# A minibinder against a Spirochaetales nucleotidyltransferase

Our target is a nucleotidyltransferase from Spirochaetales, or possibly one domain of it.

Here is its sequence: MEERLTLLRQQCVAAIEDFERALSYNFASLDSELLDILRNGQAQKFEFTVEICWKTLKEFIFKTHGFDLISPKAVIKKYFELGYLNYEELDRFLHALDIRNSFSHIYNKAVFLELYNQIITYKGFFPQILKKMD

The site is a largely helical surface, and we approach it with an 80-residue minibinder.

Here is the starting design: DDDEEREDERRRRRDDDDDDDLEDYEYEQIFRFMSESQIAKLFRIVDNGEPSQIDAPIFDFLREILDAVERAMRRRARRR

Modelled complex:
């Protein structure tokens, strides 16, 4: 159990660093096909980061507090209830889960770009959330 | 019913090899939004060493994406 949380946390740190690095790039003067490829890659890193973050928090809550929660939103709400998040952080993370869930239904570039524009506003957010576990 | 079976399957896999499952999630999303034309362009830039005005960190990111696309193509071929 302790080993699993340690591994998940290491994966979560790596995913967050990868996502933050991907958001730091300047895509100026790239053609539209390359921009689409790069934005898709950034969105993929966001989706993976959201996934590993809530799974890491689930394991943390189970080990530290004994709650075995199933859904991602239940995990984030419990993390807030236990005092680890303020209201703004809760709202932001619930929104990140909604964005992740929306990707399974995207068949249109315009809808993708709307979600992408929301994704890039998450720069700095996940490092802040992870530090709450100490 | 089908949703419950998928949720149960996800929980069982959570205890096994999450690294392999997470890689599968990555490549499925990348493949969904890339055309054959974009994939061909990615191969030409990354594999052929075409001179580019692309900054080294961005080029490395494109290489990472190509690696993920190649994994997705191999996995798709095995399913057929």
């Amino acid at each position: 159990m302790e080993e699993r949380l340690t591994l998940l946390r290491q994966q979560c740190v790596a995913a967050i660093e990868d996502f933050e690095r991907a958001l730091s790039y300047n895509f100026a003067s790239l053609d539209s096909e390359l921009l689409d490829i790069l934005r898709n890659g950034q969105a993929q890193k966001f989706e993976f980061t959201v996934e590993i973050c809530w799974k890491t928090l689930k394991e943390f809550i189970f080990k530290t507090h004994g709650f075995d929660l199933i859904s991602p939103k239940a995990v984030i709400k419990k993390y807030f209830e236990l005092g680890y998040l303020n209201y703004e952080e809760l709202d932001r993370f619930l929104h990140a889960l909604d964005i992740r869930n929306s990707f399974s239904h995207i068949y249109n570039k315009a809808v993708f770009l709307e979600l992408y524009n929301q994704i890039i506003t998450y720069k700095g957010f996940f490092p802040q959330i992870l530090k709450k576990m100490d | 019913d089908d949703d419950e079976e998928r949720e149960d399957e996800r929980r069982r896999r959570r205890d096994d090899d999450d690294d392999d499952d997470l890689e599968d999630y990555e490549y499925e999303q990348i493949f969904r939004f890339m055309s054959e034309s974009q994939i061909a362009k990615l191969f030409r830039i990354v594999d052929n060493g075409e001179p580019s005005q692309i900054d080294a960190p961005i080029f490395d990111f494109l290489r990472e994406i190509l690696d993920a696309v190649e994994r997705a193509m191999r996995r798709r071929a095995r399913r057929r």

Binder helices 3 and 4 cover a hydrophobic patch formed by the target's Tyr25, Phe27, Leu34, Ile37 and Leu38. Binder helix 2 runs past the target's Asn40, Gln44, Glu47 and Phe48. Every structure and binding effect here is predicted by computation, not measured in a laboratory.

Each design is made from the best one so far, which we call the reference. Edited residues always belong to the binder, and the residues they touch belong to the target.

## Helices 2 and 4 on the target's face

We begin with Gln29 to His, Gln38 to His, Leu62 to Met and Ile65 to Trp. On the target, Gln29 touches Glu47, Gln38 touches Glu33 and Ile37, Leu62 meets Leu34 and Leu38, and Ile65 covers Ile37, Leu38 and Gly41. This design comes out behind in the prediction. Both histidines and the methionine keep their partners, but Trp65 leaves Leu38 for Asn40 and Gln44, and the binder shifts. The indole may be too bulky here.

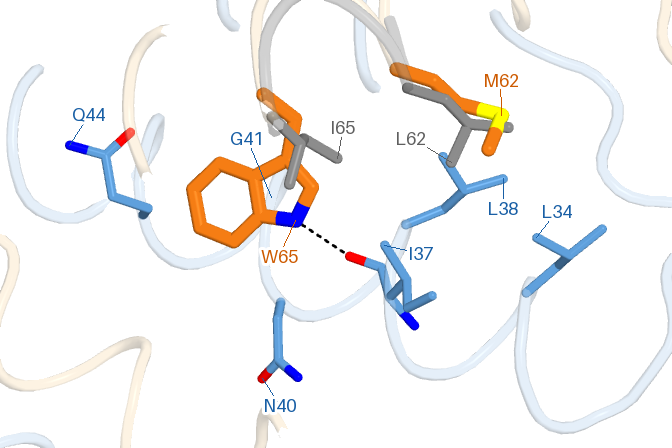
Ile65 to Trp and Leu62 to Met near the target's Leu34, Ile37 and Leu38, with old side chains gray, new ones orange and target residues blue. Only one of the repeated predictions is pictured each time, with dashes for its possible hydrogen bonds; the discussion ignores those that don't recur across predictions.

Next come Tyr25 to Arg and Phe33 to Arg. The binder's Tyr25 has no steady partner, while Phe33 lies against the target's Asn40, Ile106 and Phe112. The pair comes out ahead in the prediction and becomes the reference. In a shifted pose, Arg33 still touches Phe112, hydrogen-bonds to Asn40 and forms a salt bridge with Glu47. That probably suits this polar neighborhood, although Arg25, near the target's like-charged Lys55, could also contribute.

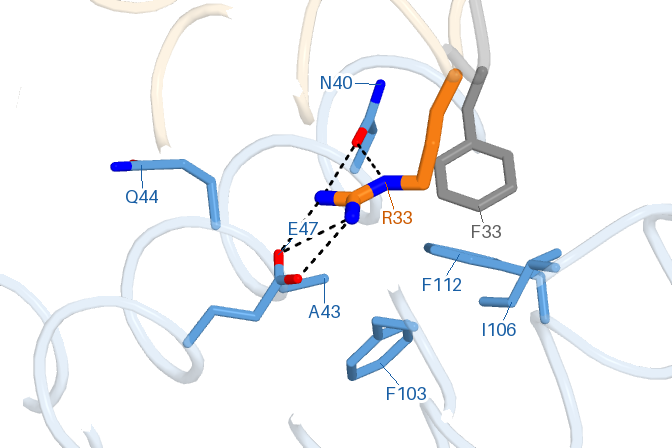
Phe33 to Arg beside the target's Asn40, Glu47 and Phe112.

Now take Glu26 to Ile, Arg33 to Lys, Ile58 to Phe and Ile65 to Leu. Glu26 touches the target's Gln44, Glu47 and Phe48, Arg33 links Asn40 and Glu47, and both isoleucines sit on the hydrophobic patch. The prediction puts this design far behind. It yields no reliable placement of the binder, so we have no contacts to interpret and cannot single out an edit.

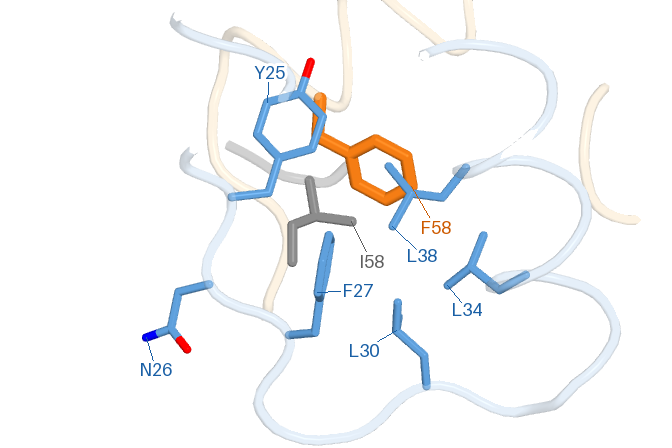
Ile58 to Phe near the target's Tyr25, Phe27 and Leu38.

## Helix 1 and the rim of the site

Consider Asp8 to Ser, Arg12 to Tyr and Asp19 to Asn. Only Asp19 has a steady contact, a salt bridge to the target's Arg4. The design comes out level in the prediction, so the reference stays. Tyr12 reaches the target's Trp54, Pro72 and Arg100, and Asn19 hydrogen-bonds to Gln11. These new contacts on the outskirts apparently add little overall.

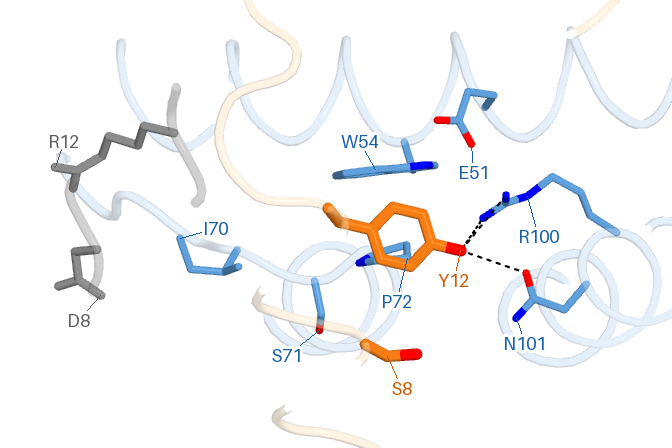
Arg12 to Tyr and Asp8 to Ser near the target's Trp54, Pro72 and Arg100, with the old binder superposed on the new pose.

The next edits are Glu4 to Met, Leu22 to Met, Tyr27 to Glu and Lys41 to Arg. Glu4 has no steady partner, and Tyr27 only grazes the target's Gln44. Leu22 meets Phe48 and Glu51, while Lys41 pairs with Asp31 and Glu33. This one comes out ahead in the prediction, and we carry all its edits forward. Met22 extends to the target's Ile52 and Lys55, Arg41 keeps the salt bridges, and Met4 and Glu27 have no lasting contact. Broader packing may help, but no edit is isolated.

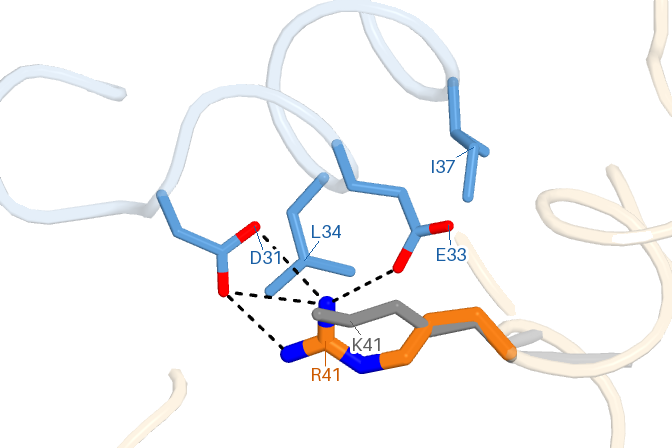
Lys41 to Arg beside the target's Asp31 and Glu33.

## The hydrophobic patch and its polar border

Here we have Arg6 to Met, Arg14 to Ser, Ile30 to His and Ile58 to Tyr. Neither arginine has a steady partner. Ile30 rests on the target's Asn40 and Gln44, and Ile58 on Tyr25, Phe27 and Leu38. In the prediction, the design falls behind. Tyr58 additionally reaches Leu30, but the pose moves, and the binder's Arg32 loses its hydrogen bonds to the backbone of the target's Phe103 and Ser104. Like phenylalanine earlier, tyrosine may crowd position 58, though His30 is another suspect.

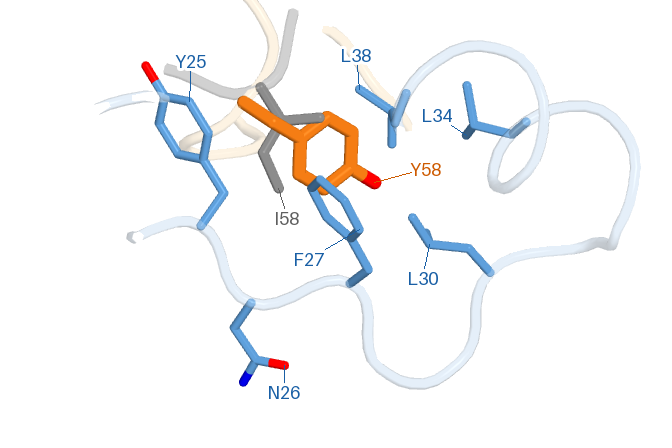
Ile58 to Tyr among the target's Tyr25, Phe27, Leu30 and Leu38.

We turn to Asp1 to Glu, Met34 to Asn, Gln38 to Asn and Phe61 to Val. Asp1 brushes the target's His105, Met34 and Gln38 touch Ile37, and Phe61 spans Ala22, Tyr25, Leu38, Gly41 and Gln42. This design comes out far behind in the prediction, and its position on the target is uncertain. Shrinking Phe61 and making position 34 polar plausibly strip away too much hydrophobic surface.

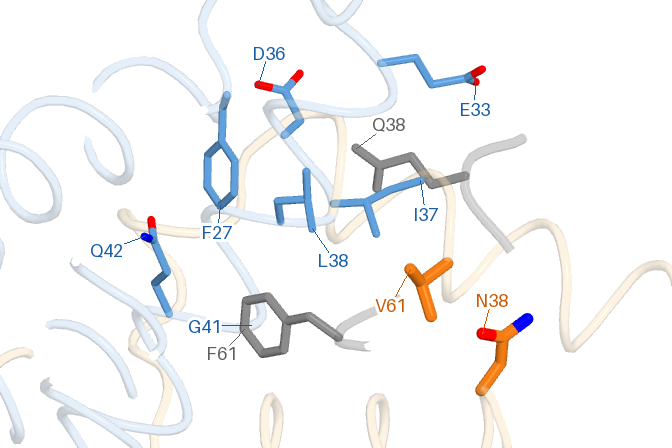
Phe61 to Val and Gln38 to Asn near the target's Ile37, Leu38 and Gly41, with the variant superposed on the earlier pose.

Then come Asp19 to Ala, Glu26 to Ala and Ile30 to Leu. Asp19 pairs with the target's Arg4, Glu26 sits by Gln44, Phe48 and the like-charged Glu47, and Ile30 touches Asn40 and Gln44. The prediction places this design ahead, making it our reference. Ala19 touches Gln11, Leu30 keeps the same neighbors, and Ala26 still meets Gln44 and Phe48. Removing an acid beside Glu47 may relieve repulsion, but it is no guarantee: Ile26 did that too, in a design that fell far behind.

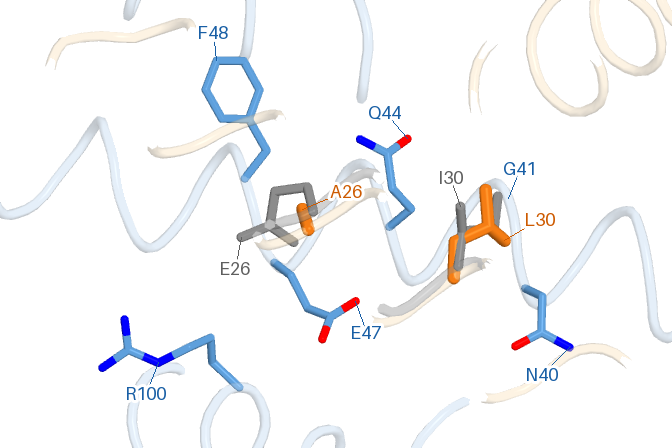
Glu26 to Ala and Ile30 to Leu along the target's Asn40, Gln44, Glu47 and Phe48.

On helix 3, take Ser37 to Ala and Arg41 to Leu. Ser37 hydrogen-bonds to the target's Glu33, and Arg41 forms salt bridges with Asp31 and Glu33. The result is a tie in the prediction, and the reference stands. Those bonds disappear, but Leu41 lies against Glu33 and Ile37, and the binder's Gln38 picks up a hydrogen bond to Glu33. This may compensate, since exposed salt bridges often contribute little.

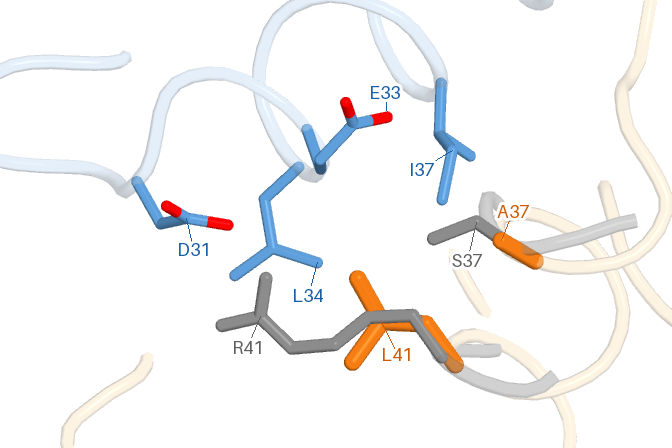
Arg41 to Leu and Ser37 to Ala near the target's Asp31, Glu33 and Ile37.

## The charged face of helix 1

Now we look at Arg11 to Tyr and Asp15 to Glu. Arg11 pairs with the target's Asp68 and touches Phe62, close to the like-charged Lys58, which pairs with Asp15. The design comes out level in the prediction and is not kept. Tyr11 finds Trp54, Pro72 and Arg100, while Glu15 merely skims Ile70. Helix 1 seems able to exchange partners at little cost.

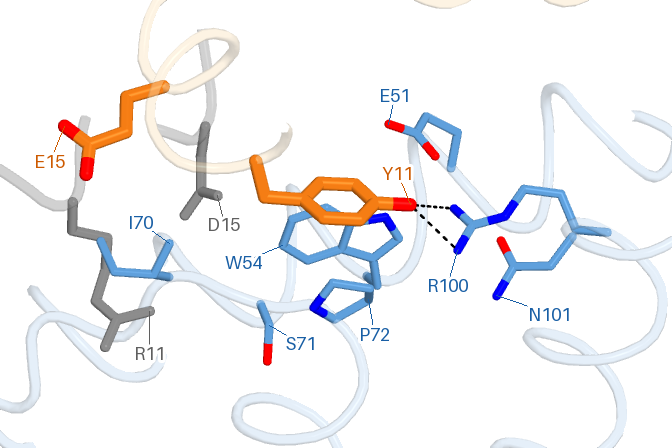
Arg11 to Tyr and Asp15 to Glu near the target's Trp54, Ile70, Pro72 and Arg100, with the old binder superposed on the new pose.

What about Arg11 to Ile, Arg14 to Lys and Glu23 to Met? Both arginines pair with the target's Asp68, and Glu23 leans on Phe48. The prediction is essentially unchanged, as is the reference. Met23 stays on Phe48, but Ile11 and Lys14 have no steady partners, suggesting that the bridges to Asp68 are dispensable.

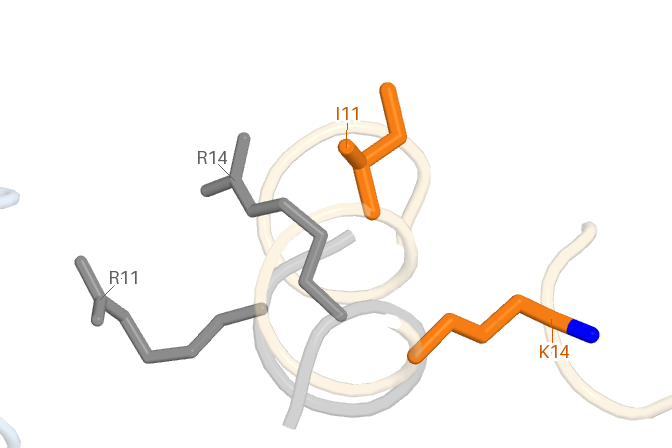
Arg11 to Ile and Arg14 to Lys, with the old binder superposed on the new pose and no target residue near enough to draw.

## Around the target's Gly41 and Glu47

Next are Asp17 to Lys and Phe61 to Arg. Asp17 hardly reaches the target's Arg4 and Lys55, whereas Phe61 lies across Ala22, Tyr25, Leu38, Gly41, Gln42 and Lys45. This design comes out behind in the prediction. Lys17 has no steady contact. Arg61 hydrogen-bonds to the Gly41 backbone, but gives up Ala22 and Gln42 and brings positive charge close to Lys45. Poorer packing and repulsion are the likely costs.

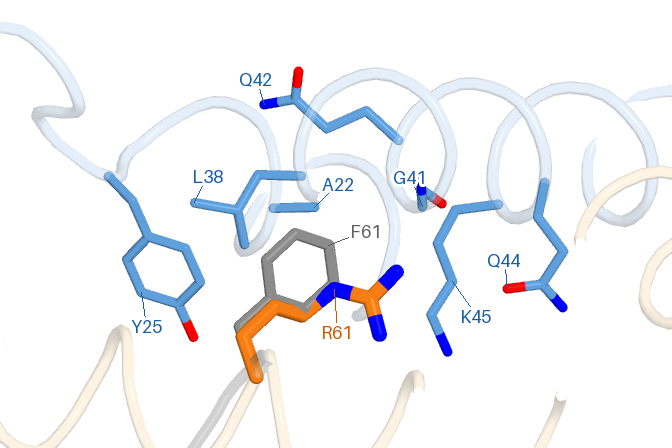
Phe61 to Arg among the target's Tyr25, Leu38, Gly41 and Lys45.

Consider Arg33 to Gln, Arg41 to Asn and Leu42 to Val. Arg33 engages the target's Asn40, Glu47 and Phe112, Arg41 pairs with Asp31 and Glu33, and Leu42 touches Ile37. Together they land behind in the prediction. Val42 keeps its partner, but Gln33 touches only Ile106, and Asn41 scarcely reaches Glu33. Since leucine at 41 was tolerated, the loss probably reflects the missing Arg33 contacts or the shorter side chains on helix 3.

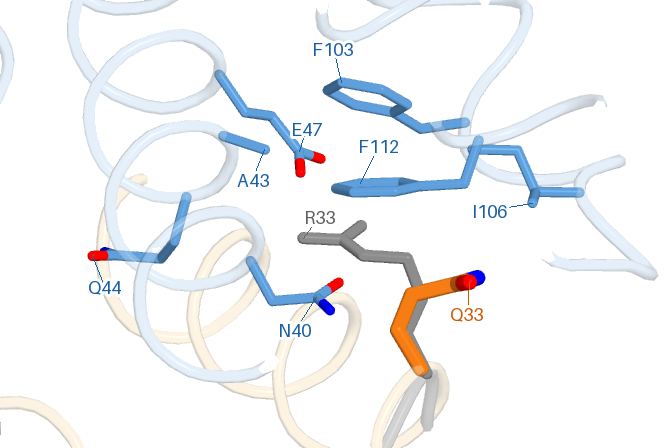
Arg33 to Gln near the target's Asn40, Glu47, Ile106 and Phe112.

Now come Glu7 to Leu, Arg11 to Lys and Ala26 to Tyr. Glu7 sits near the target's like-charged Asp68, Arg11 pairs with that residue, and Ala26 touches Gln44 and Phe48. The design draws level in the prediction, leaving the reference in place. Leu7 and Lys11 have no steady partners. Tyr26 spreads over Glu47, Phe48 and Arg100 and hydrogen-bonds to Glu51, so there is apparently room for a ring, with no net gain here.

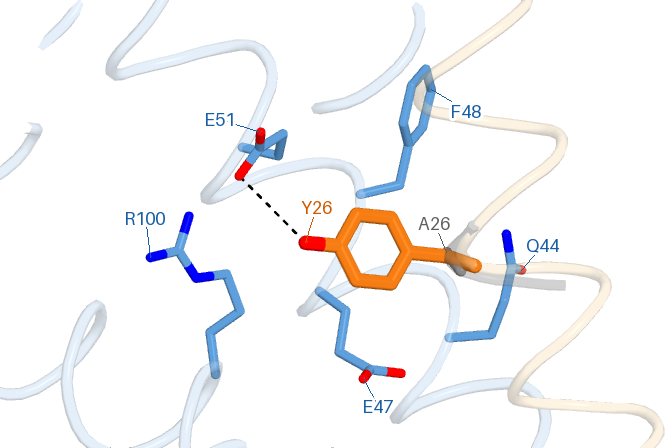
Ala26 to Tyr beside the target's Glu47, Phe48, Glu51 and Arg100.

## From the target's Lys45 to Phe48

Take Gln38 to Ile, Ile45 to Tyr and Glu64 to Tyr. Gln38 touches the target's Ile37, Ile45 touches Leu34, and Glu64 forms a salt bridge with Lys45. The prediction has this design behind. Tyr64 replaces that bridge with hydrogen bonds to Gln44 and Lys45. Ile38 and Tyr45 keep their partners, but the binder's Ser37 and Arg41 lose contacts around the target's Glu33. Either the lost charge pair or a disturbed helix 3 could be responsible.

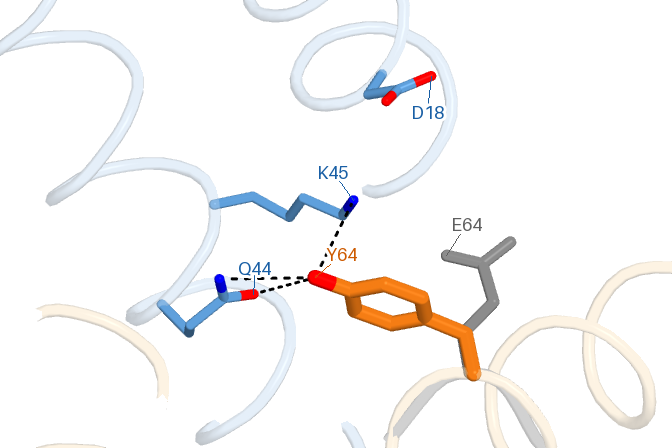
Glu64 to Tyr beside the target's Gln44 and Lys45.

On helix 2, we try Glu23 to Arg and Gln29 to His. Glu23 rests on the target's Phe48, and Gln29 lightly touches Glu47, Phe103 and Ser104. The design comes out neither ahead nor behind in the prediction, and we keep the reference. Arg23 stays on Phe48. His29 hydrogen-bonds to Glu47 while the binder's Arg33 loses its bridge there, so one interaction may simply replace another.

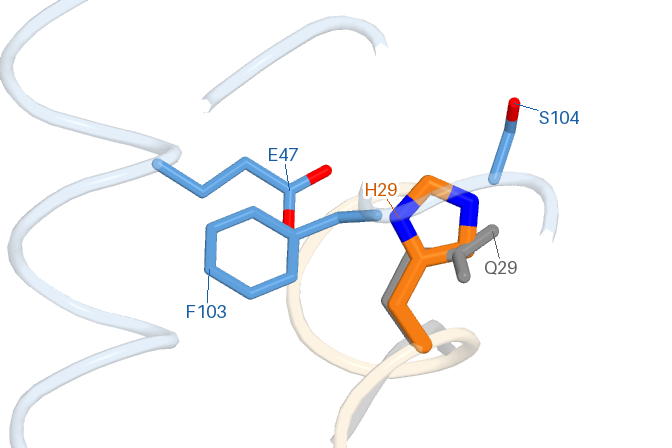
Gln29 to His near the target's Glu47, Phe103 and Ser104.

Then we have Arg32 to Phe, Phe61 to Leu and Glu64 to Tyr. Arg32 touches the target's Tyr107, Phe61 covers the stretch around Leu38 and Gly41, and Glu64 pairs with Lys45. This combination comes out behind in the prediction. Phe32 finds no steady partner, Tyr64 again forgoes the salt bridge, and Leu61 retains only Tyr25 and Leu38. As with the other replacements at 61, losing the broad aromatic ring is a likely cost.

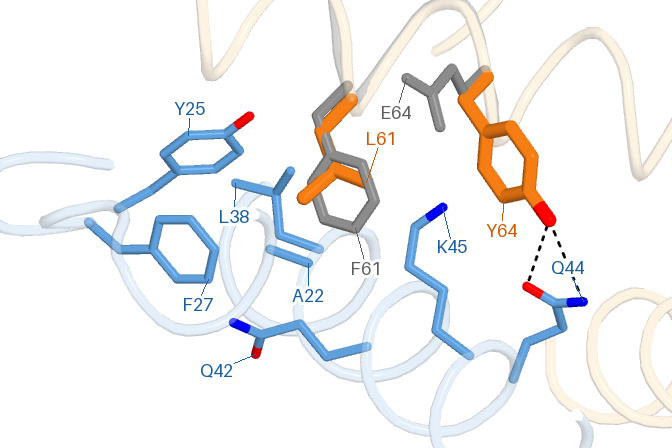
Phe61 to Leu and Glu64 to Tyr near the target's Tyr25, Leu38, Gln44 and Lys45.

We also look at Met22 to Leu, Phe31 to Leu and Ile58 to Val. Met22 touches the target's Phe48, Glu51, Ile52 and Lys55, Phe31 has no steady partner, and Ile58 meets Tyr25, Phe27 and Leu38. The prediction shows little change, so the reference holds. Leu22 now reaches everything methionine did, which argues against crediting methionine itself for the earlier gain. Val58 lets go of Tyr25, but a smaller aliphatic group seems acceptable.

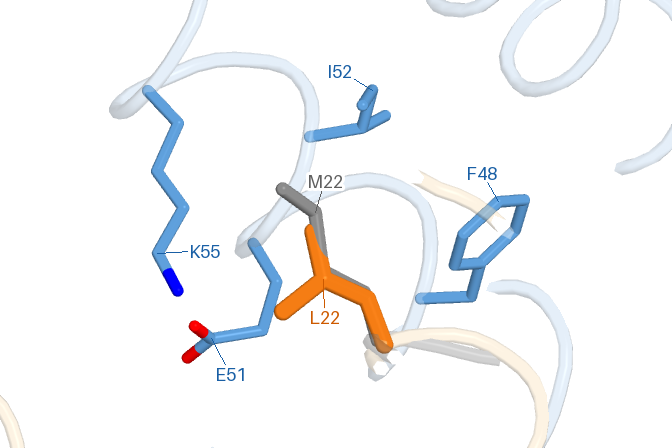
Met22 to Leu against the target's Phe48, Glu51, Ile52 and Lys55.

## What this target wants

The best design carries Glu4 to Met, Asp19 to Ala, Leu22 to Met, Tyr25 to Arg, Glu26 to Ala, Tyr27 to Glu, Ile30 to Leu, Phe33 to Arg and Lys41 to Arg. It comes out far ahead of the start in the prediction, with a confidently modelled interface.

Here is its sequence: DDDMEREDERRRRRDDDDADDMEDRAEEQLFRRMSESQIARLFRIVDNGEPSQIDAPIFDFLREILDAVERAMRRRARRR

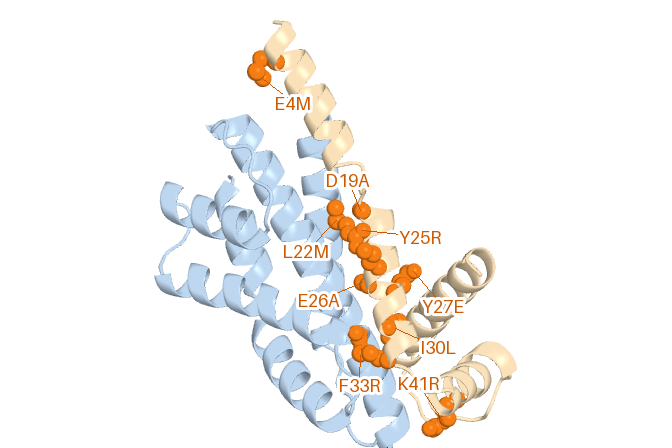
The final complex, with the target pale blue, the binder pale orange and side chains that differ from the start as orange spheres.

Most edits were tested in groups, so individual lessons remain inferences. On the target's hydrophobic patch, the predictions favor the binder's Phe61, flanked by Ile or Val at 58, Leu62 and Ile65, with Met34, Leu42 and Ile45 covering the target's Ile37 and Leu34.

Along helix 2, they favor Met or Leu at 22 against the target's Phe48, Ala or Tyr at 26, Leu at 30, and Arg33 reaching the target's Asn40 and Glu47. At the border, they favor the binder's Glu64 opposite the target's Lys45, while position 41 accepts Arg or Leu.

They discourage replacing the binder's Phe61, Arg33 or Gln38, and putting aromatic rings at 58, 64 or 65. New contacts from helix 1 bring no clear predicted benefit.